The target is a DUF86 domain-containing protein from Chloroflexota.

Target sequence: MTRGQQIYCRDILDRIRRIESYTSGGREAFIASELSQDGVIRSLEVIGEVVKRMDLSLLAQHPDIAWSDFAGFRDVLIHQYNNVRIDLVWRFAQEDLPALKQAVTALLRHLEDAADSSGALSDG

Starting antibody Fv, with heavy (H:) and light (L:) chains each numbered sequentially: VH: QVQLQQWGAGLLKPSETLSLTCAVYGGLVRFKSYSWIRQPPGKGLEWIGEINPLEITNYNPSLKSRVTMSVDTSKNQFSLKVSSVTAADTAVYFCARKHPSGQGPGVWGKGTTVTVSS VL: QSVLTQPPSASGTPGQRVSISCSGSSSNIGSSGVWWYQQLPGTAPKLLIFENNQRPSGVPDRFSGSKSGTSASLAISGLRSEDEADYYCAAFDESDFMGVFGTGTKVTVL

Predicted structure:
Amino acid sequence: MTRGQQIYCRDILDRIRRIESYTSGGREAFIASELSQDGVIRSLEVIGEVVKRMDLSLLAQHPDIAWSDFAGFRDVLIHQYNNVRIDLVWRFAQEDLPALKQAVTALLRHLEDAADSSGALSDG
Amino acid sequence: QVQLQQWGAGLLKPSETLSLTCAVYGGLVRFKSYSWIRQPPGKGLEWIGEINPLEITNYNPSLKSRVTMSVDTSKNQFSLKVSSVTAADTAVYFCARKHPSGQGPGVWGKGTTVTVSS
Amino acid sequence: QSVLTQPPSASGTPGQRVSISCSGSSSNIGSSGVWWYQQLPGTAPKLLIFENNQRPSGVPDRFSGSKSGTSASLAISGLRSEDEADYYCAAFDESDFMGVFGTGTKVTVL
């Protein structure tokens, strides 16, 4: 397992933390703020791009996460932006993102533990 | 393990509306991608449409004017309607859920046979 | 609308290798992962290969997939009588913003 996969996990977690910040003011504040909306949408696009680069064997450890849907968000948000419903973006951020955060946190720990077990001789 | 159960009226007259429902077990319906696919007798698979996690739909262009897909989170179900049916709509209809790590369906319903009388 | 082309049939004897081709275009196979489905008589399709060459849990390693350019291939090694089925390739088509299926291949075990 590579250090690149650890970096991808950290990138996803960083973007999730940004989404949490952008939505911290509640639903009404989010719906009133194009800046917060754009921040969440951009963060979801980045998450999708990073997921495309992750090893499928790692993703398979968490089959309850819809990785392929996250990977596709960039194309949906770019090509069908006129049809994007902000209320669903809000609900997705509140209801689905915590499971993604938990899964990616577990993957990162798994990668760090595997590296530590073998990396006493390699990456130190 | 996610499982899909599907049902709906199996015998229709021309011009009626086909309505099929698919229930999701072992997981939540919300914020996932779903498809309906049909297979006319002795023929191949034909993609009808897909609804994504943001409830945006993409339909087969040949069917687009007659097809509606929707998700009902309160019942943990998703559905298909095909209006103005003809004998050409006779087929086995499958619901499906997108694979978590793949581009296409991962889990399929068992199929519902729909016959439109001539 | 786009269509993925497969041979209508393929055959082999037990223990042999059978390959099934799938031809598409730059808007589908050329830009998308390819997936394969097995459909036993009277049943729903079952996912066999996703993302060109990945096997879901429970699919034997005698099933393998590959992709090159706008074409893909499914190979079945060590052919068994239970492999007698219809096989469909599929890909996402960027022009239609939707998945498309291949025309299907009936595999017969002689």
């Amino acid at each position: 397992m590579t250090r690149g996969q650890q970096i991808y996990c950290r990138d996803i977690l960083d973007r999730i933390r940004r989404i949490e910040s952008y939505t911290s003011g509640g639903r009404e504040a989010f719906i009133a703020s194009e800046l917060s909306q754009d921040g969440v949408i951009r963060s979801l696009e980045v998450i999708g791009e990073v997921v495309k680069r992750m090893d499928l064997s790692l993703l398979a450890q968490h089959p309850d996460i819809a990785w392929s849907d996250f990977a596709g968000f960039r194309d949906v948000l770019i090509h069908q932006y006129n049809n994007v419903r902000i209320d669903l973006v809000w609900r997705f951020a509140q209801e689905d993102l915590p499971a993604l955060k938990q899964a990616v946190t577990a993957l990162l720990r798994h990668l760090e533990d595997a590296a530590d077990s073998s990396g006493a001789l390699s990456d130190g | 393990q996610v499982q899909l159960q599907q049902w709906g009226a199996g015998l229709l007259k021309p011009s009626e509306t086909l309505s099929l429902t698919c229930a999701v077990y072992g997981g939540l319906v919300r914020f996932k991608s779903y498809s309906w696919i049909r297979q006319p007798p002795g023929k191949g698979l034909e993609w009808i449409g897909e609804i994504n996690p943001l409830e945006i739909t993409n339909y087969n262009p040949s069917l687009k004017s007659r097809v509606t897909m929707s998700v009902d989170t309160s019942k943990n179900q998703f559905s298909l309607k095909v209006s103005s049916v003809t004998a050409a709509d006779t087929a086995v209809y499958f619901c499906a859920r997108k694979h978590p790590s793949g581009q296409g369906p991962g889990v399929w319903g068992k199929g519902t046979t729909v016959t439109v009388s001539s | 609308q786009s269509v993925l082309t497969q041979p209508p049939s393929a055959s082999g004897t037990p223990g042999q290798r059978v390959s099934i081709s799938c031809s598409g275009s730059s808007s589908n196979i050329g830009s998308s992962g390819v997936w394969w489905y097995q459909q036993l008589p009277g049943t729903a399709p079952k996912l066999l290969i996703f993302e060109n060459n990945q096997r879901p849990s429970g699919v034997p390693d005698r099933f393998s997939g590959s992709k090159s350019g706008t074409s893909a291939s499914l190979a079945i090694s060590g052919l068994r009588s239970e492999d007698e089925a219809d096989y469909y390739c599929a890909a996402f088509d960027e022009s239609d913003f939707m998945g498309v299926f291949g025309t299907g291949t009936k595999v017969t075990v002689l």

All structures and outcomes here come from computational prediction rather than measurement.

The binder's framework residue L:Phe50 only grazes target Leu56. How does swapping L:Phe50 to Ile affect the starting design?

Prediction: The variant probably outperforms it and becomes the working design. The isoleucine makes no lasting contact with the target, so the contacts do not explain the gain.

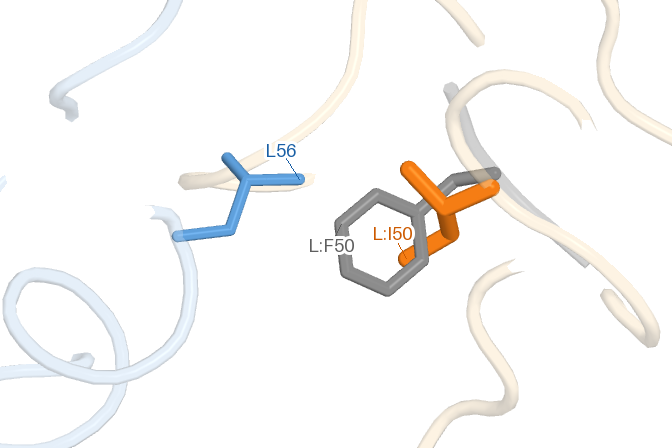
L:Phe50 to Ile near target Leu56, with the old side chain gray, the new one orange and target residues blue. Only one of the repeated predictions is pictured each time, with dashes for its possible hydrogen bonds; a bond that most other predictions lack is treated as absent in the text.

H:Arg30 forms a salt bridge with target Glu95, H:Glu55 rests against target Leu88, the H:His99 backbone hydrogen-bonds to target Ser68, and H:Ser101 brushes the target around Leu59. Is binding weaker or stronger with H:Arg30 to His, H:Glu55 to Gln, H:His99 to Gln and H:Ser101 to Lys together?

Prediction: Much weaker binding is expected, and the working design stands. The variant cannot be placed reliably on the target. Losing the salt bridge may contribute, but no single swap can be blamed.

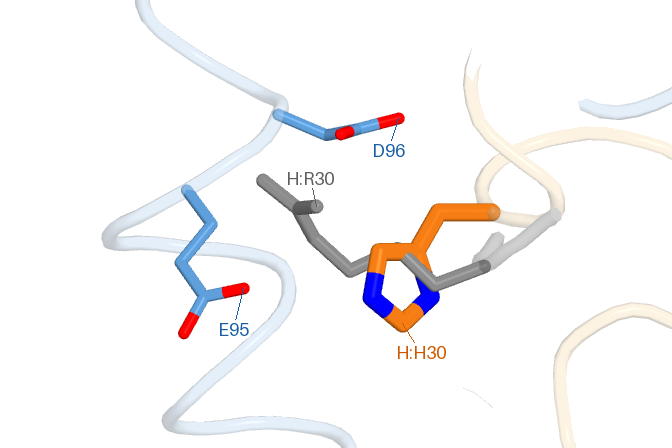
H:Arg30 to His, overlaid on the earlier pose, with target Glu95 and Asp96.

In CDR-H1, H:Lys32 lies against target Ala66 and forms a salt bridge with target Asp96. If the working design acquires H:Lys32 to Phe, which way does binding move?

Prediction: Sharply upward, most likely, and the swap is kept. The ring lies along target Asp64, Ile65 and Ala66, suggesting that covering this loop is worth more than the lysine's charge pair. Other shifts may contribute: H:Pro53 and H:Leu54 reach target Phe92, and H:Glu55 gains a salt bridge with target Arg91, while H:Phe31 lets go of target Arg91, Phe92 and Glu95.

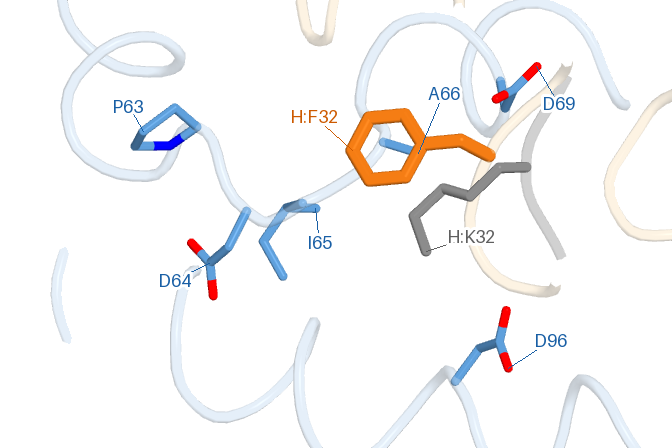
H:Lys32 to Phe, with target Asp64, Ile65, Ala66 and Asp96.

In CDR-H3, H:Lys98 touches target Ser68 and pairs its charge with target Asp69. Is H:Lys98 to Tyr an upgrade for binding?

Prediction: No, it is a large downgrade, so the lysine stays. No dependable bound arrangement emerges. A plausible reason is that tyrosine deprives target Asp69 of a positive partner while putting a bulky ring where a flexible chain fits.

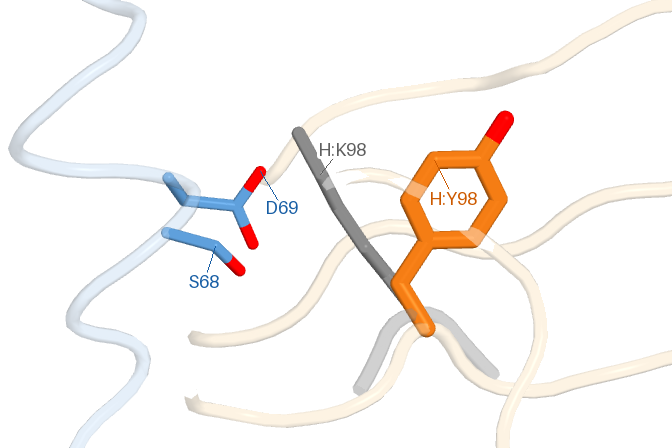
H:Lys98 to Tyr, overlaid on the earlier pose, with target Ser68 and Asp69.

H:Phe31 leans on target Asp96, H:Phe32 covers the target loop from Asp64 to Ala66, H:Asn58 hydrogen-bonds to target Gln80, and H:Gln103 has no consistent partner. Is combining H:Phe31 to Ile, H:Phe32 to Tyr, H:Asn58 to Gly and H:Gln103 to Val likely to hurt the interaction?

Prediction: Yes, it likely hurts a great deal, and none of these swaps is kept. The modelled complex is too uncertain to read. Disturbing several contacts at once may be the cause, but the individual effects cannot be separated.

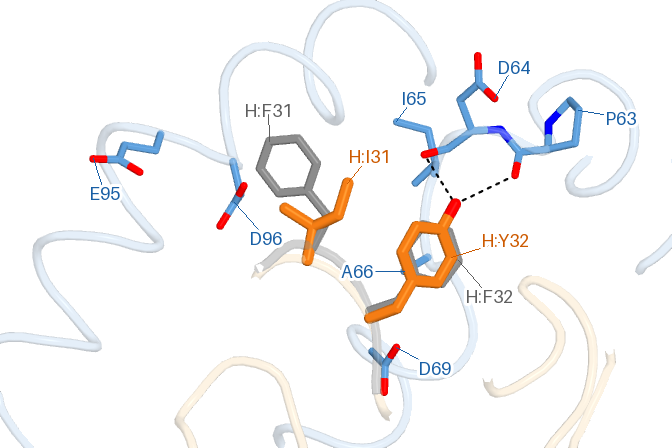
H:Phe32 to Tyr and H:Phe31 to Ile, with target Asp64, Ile65, Ala66, Glu95 and Asp96.

H:Ser33 hydrogen-bonds to target Asp69 through both its backbone and its side chain. Does H:Ser33 to Arg tend to improve or spoil binding?

Prediction: It is expected to spoil it severely, and the serine remains. The binder finds no convincing position on the target. Arginine beside an aspartate looks attractive by charge, but it is probably too long for a site where a small hydroxyl already reaches its partner.

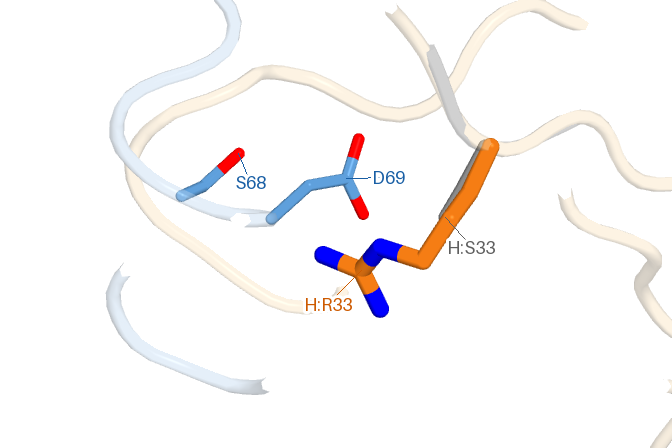
H:Ser33 to Arg, overlaid on the earlier pose, with target Ser68 and Asp69.

In CDR-H2, H:Pro53 nestles against target Asp69, Phe73 and Phe92. How does a variant with H:Pro53 to Tyr compare with the working design?

Prediction: It probably underperforms by a wide margin and is set aside. Its placement is too doubtful to assign contacts. Although aromatic neighbours can welcome another ring, tyrosine may simply be too broad for the space that proline occupies.

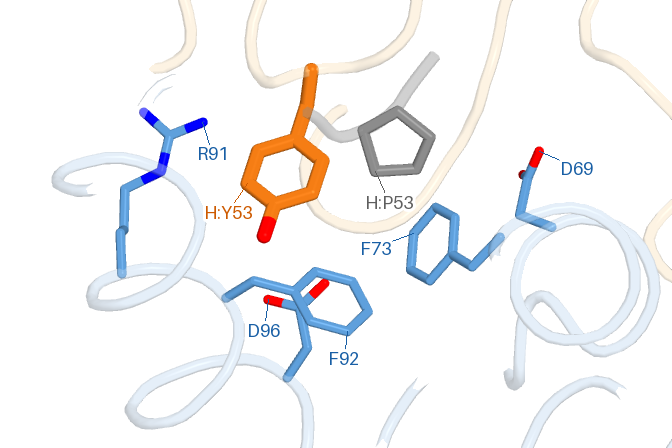
H:Pro53 to Tyr, overlaid on the earlier pose, with target Asp69, Phe73 and Phe92.

H:Glu55 forms salt bridges with target Arg85 and Arg91 and lies against target Leu88. Weaker or stronger: the binder with H:Glu55 to Ile?

Prediction: Far weaker, as computed, so the glutamate is retained. No trustworthy complex results. Isoleucine could in principle suit the nearby leucine, but it offers nothing to either arginine, which suggests that charge matters here.

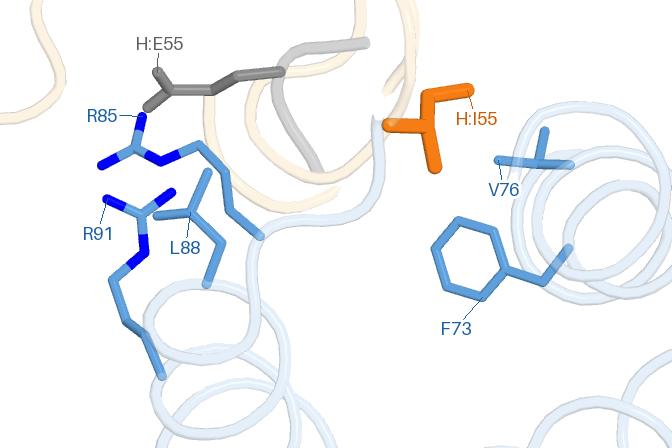
H:Glu55 to Ile, overlaid on the earlier pose, with target Arg85, Leu88 and Arg91.

In CDR-H3, H:Ser101 makes only glancing contact with target Leu56, Leu59, Ala60, Trp67 and Ser68. Suppose the working design takes on H:Ser101 to Leu: where does binding go?

Prediction: Upward, most likely, and this becomes the working design. Leucine settles against target Leu56, Leu59, Ala60 and Trp67, though H:Lys98 loses its contact with target Ser68. The gain probably comes from burying a hydrophobic patch that serine is too small and polar to cover.

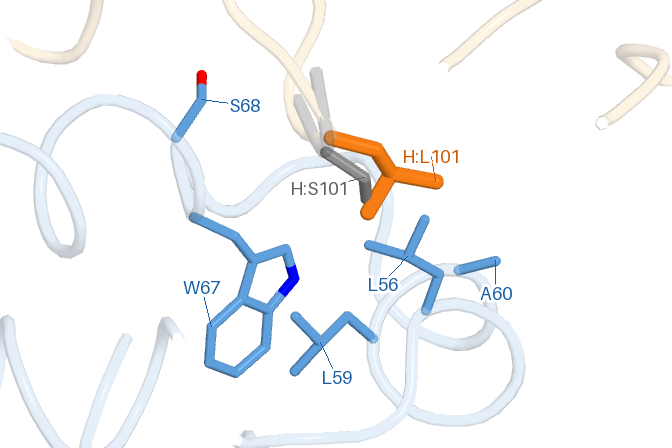
H:Ser101 to Leu, with target Leu56, Leu59, Ala60, Trp67 and Ser68.

H:Leu101 now sits among target Leu56, Leu59, Ala60 and Trp67. Is H:Leu101 to Asp an upgrade over the working design?

Prediction: No, it is a steep downgrade, and the leucine stays. The variant has no well-defined bound position. Aspartate branches much as leucine does, but pulling its charge out of water onto a nonpolar surface is likely to be costly.

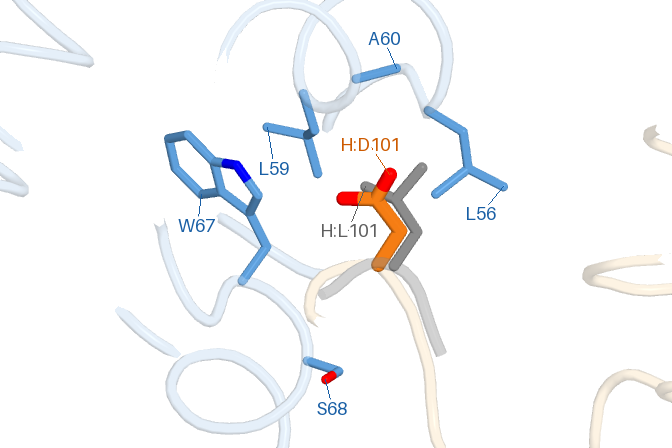
H:Leu101 to Asp, overlaid on the earlier pose, with target Leu56, Leu59, Ala60 and Trp67.

H:Phe31 rests on target Asp96 and H:Gln103 skims target Ser68, while L:Ile50 and L:Glu94 have no persistent target contact. Would H:Phe31 to Arg, H:Gln103 to Glu, L:Ile50 to Phe and L:Glu94 to Lys together hurt the interaction?

Prediction: No, they should help, and all four are carried forward, restoring the original L:Phe50. H:Arg31 stays against target Asp96, adds a salt bridge to it and hydrogen-bonds to the backbone of target Glu95. H:Glu103 still only skims target Ser68, and neither light-chain residue engages the target. Elsewhere, H:Arg30 shifts its packing from target Glu95 to Asp96, and H:Ile56 reaches target Val76. Matching arginine to an acidic patch is a plausible explanation, but this variant does not isolate it.

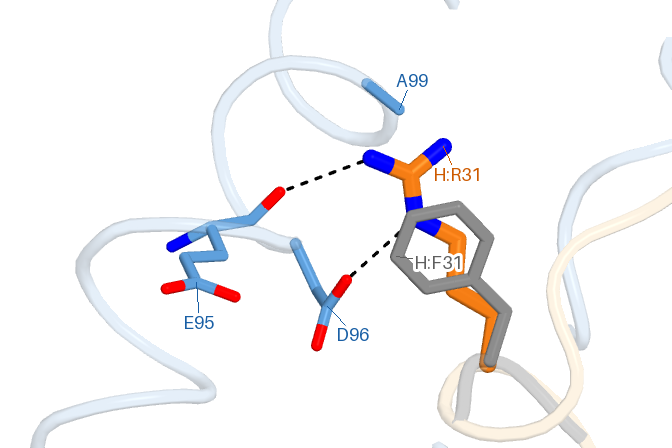
H:Phe31 to Arg, with target Glu95, Asp96 and Ala99.

H:Asn58 makes a hydrogen bond with target Gln80. Does H:Asn58 to Phe tend to improve binding or spoil it?

Prediction: It seems to do neither, and the working design is unchanged. The ring meets target Val76 and Gln80, but the hydrogen bond goes, H:Ile56 loses target Asn83 and Val84, and H:Glu50 comes close to the like-charged target Asp69. The gains and losses may cancel.

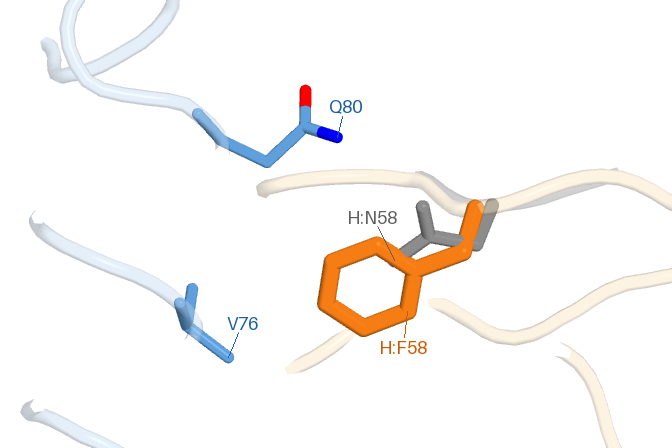
H:Asn58 to Phe, with target Val76 and Gln80.

In the working design, H:Pro53 contacts target Asp69 and Phe92. How does H:Pro53 to Gln affect the binder?

Prediction: It probably matches the working design, which keeps its proline. Glutamine holds both contacts and adds target Phe73, while the H:Thr57 backbone gains a hydrogen bond to target Gln80 and H:Ile56 loses target Asn83. Proline itself therefore seems dispensable, and a slim, flexible chain may fit where tyrosine's ring does not.

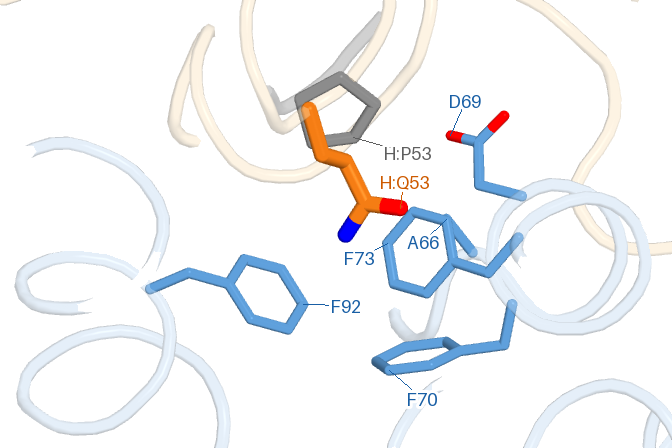
H:Pro53 to Gln, with target Asp69, Phe73 and Phe92.

H:Arg31 forms a salt bridge with target Asp96 and a hydrogen bond with the backbone of target Glu95. Is binding weaker or stronger with H:Arg31 to Lys?

Prediction: Neither, as modelled, so the arginine stays. Lysine still touches target Asp96 but makes neither polar link, and the packing of H:Arg30 returns from target Asp96 to Glu95. Those links appear not to be essential; a positive charge near the acidic patch may be enough.

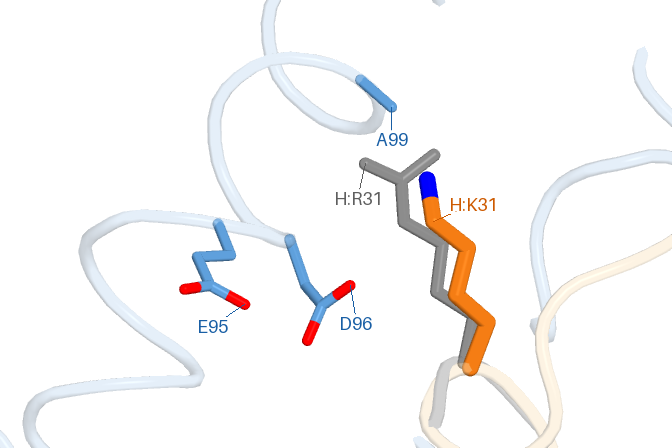
H:Arg31 to Lys, with target Glu95, Asp96 and Ala99.

H:Ser33 still holds target Asp69 by backbone and side-chain hydrogen bonds. If the working design acquires H:Ser33 to Glu, in which direction does binding move?

Prediction: Downward, most likely, and the swap is dropped. The backbone bond survives, but the side-chain bond gives way to a negative charge beside target Asp69, which probably repels it. Since arginine also fares poorly, this site seems to prefer a small, neutral hydrogen-bond donor.

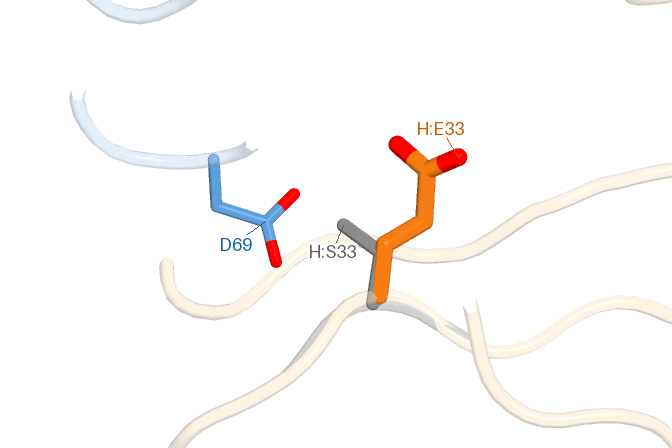
H:Ser33 to Glu, with target Asp69.

H:Thr57 has only faint contact with target Gln80. Is H:Thr57 to Leu an upgrade for binding?

Prediction: No, it is a sideways move, and the threonine remains. Leucine touches target Gln80 just as lightly, and H:Ile56 loses contact with target Asn83. This side chain probably lies too far toward the edge of the interface for extra hydrophobic surface to matter.

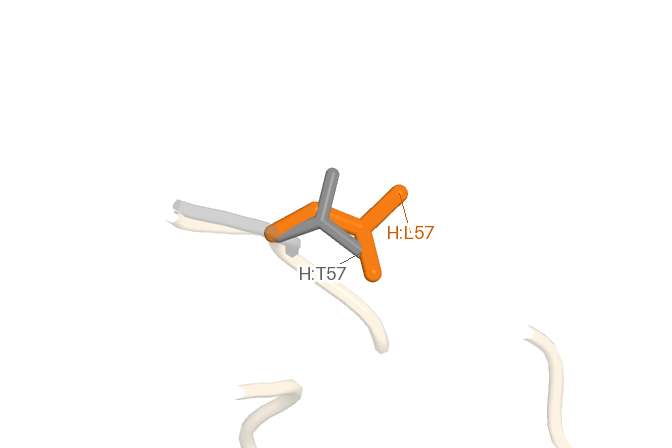
H:Thr57 to Leu, with no target residue close enough to be drawn.

The best design overall is predicted to bind far better than the start. It carries H:Phe31 to Arg, H:Lys32 to Phe, H:Ser101 to Leu, H:Gln103 to Glu and L:Glu94 to Lys.

Final sequence: VH: QVQLQQWGAGLLKPSETLSLTCAVYGGLVRRFSYSWIRQPPGKGLEWIGEINPLEITNYNPSLKSRVTMSVDTSKNQFSLKVSSVTAADTAVYFCARKHPLGEGPGVWGKGTTVTVSS VL: QSVLTQPPSASGTPGQRVSISCSGSSSNIGSSGVWWYQQLPGTAPKLLIFENNQRPSGVPDRFSGSKSGTSASLAISGLRSEDEADYYCAAFDKSDFMGVFGTGTKVTVL

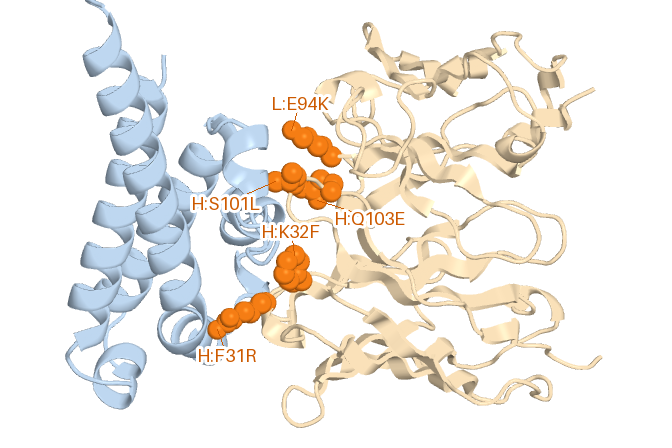
The whole final complex, with the target pale blue, the binder pale orange and side chains that differ from the start as orange spheres.

Against this target, the predictions favor an interface carried by the heavy-chain loops. The clearest gains there come from nonpolar side chains: an aromatic H:Phe32 over the target loop from Asp64 to Ala66, and an aliphatic H:Leu101 against target Leu56, Leu59, Ala60 and Trp67. Around these, they favor complementary charges, with H:Lys98 at target Asp69, H:Glu55 between target Arg85 and Arg91, and, less certainly, basic residues at H:30 and H:31 facing target Glu95 and Asp96. The small hydroxyl of H:Ser33 is also worth preserving.

Lysine at H:31, glutamine at H:53, leucine at H:57 and phenylalanine at H:58 are each tolerated without predicted benefit. The predictions argue against removing the charge at H:55 or H:98, putting a long charged side chain at H:33, crowding H:53 with an aromatic ring, or pointing a charge from H:101 into the target's hydrophobic patch.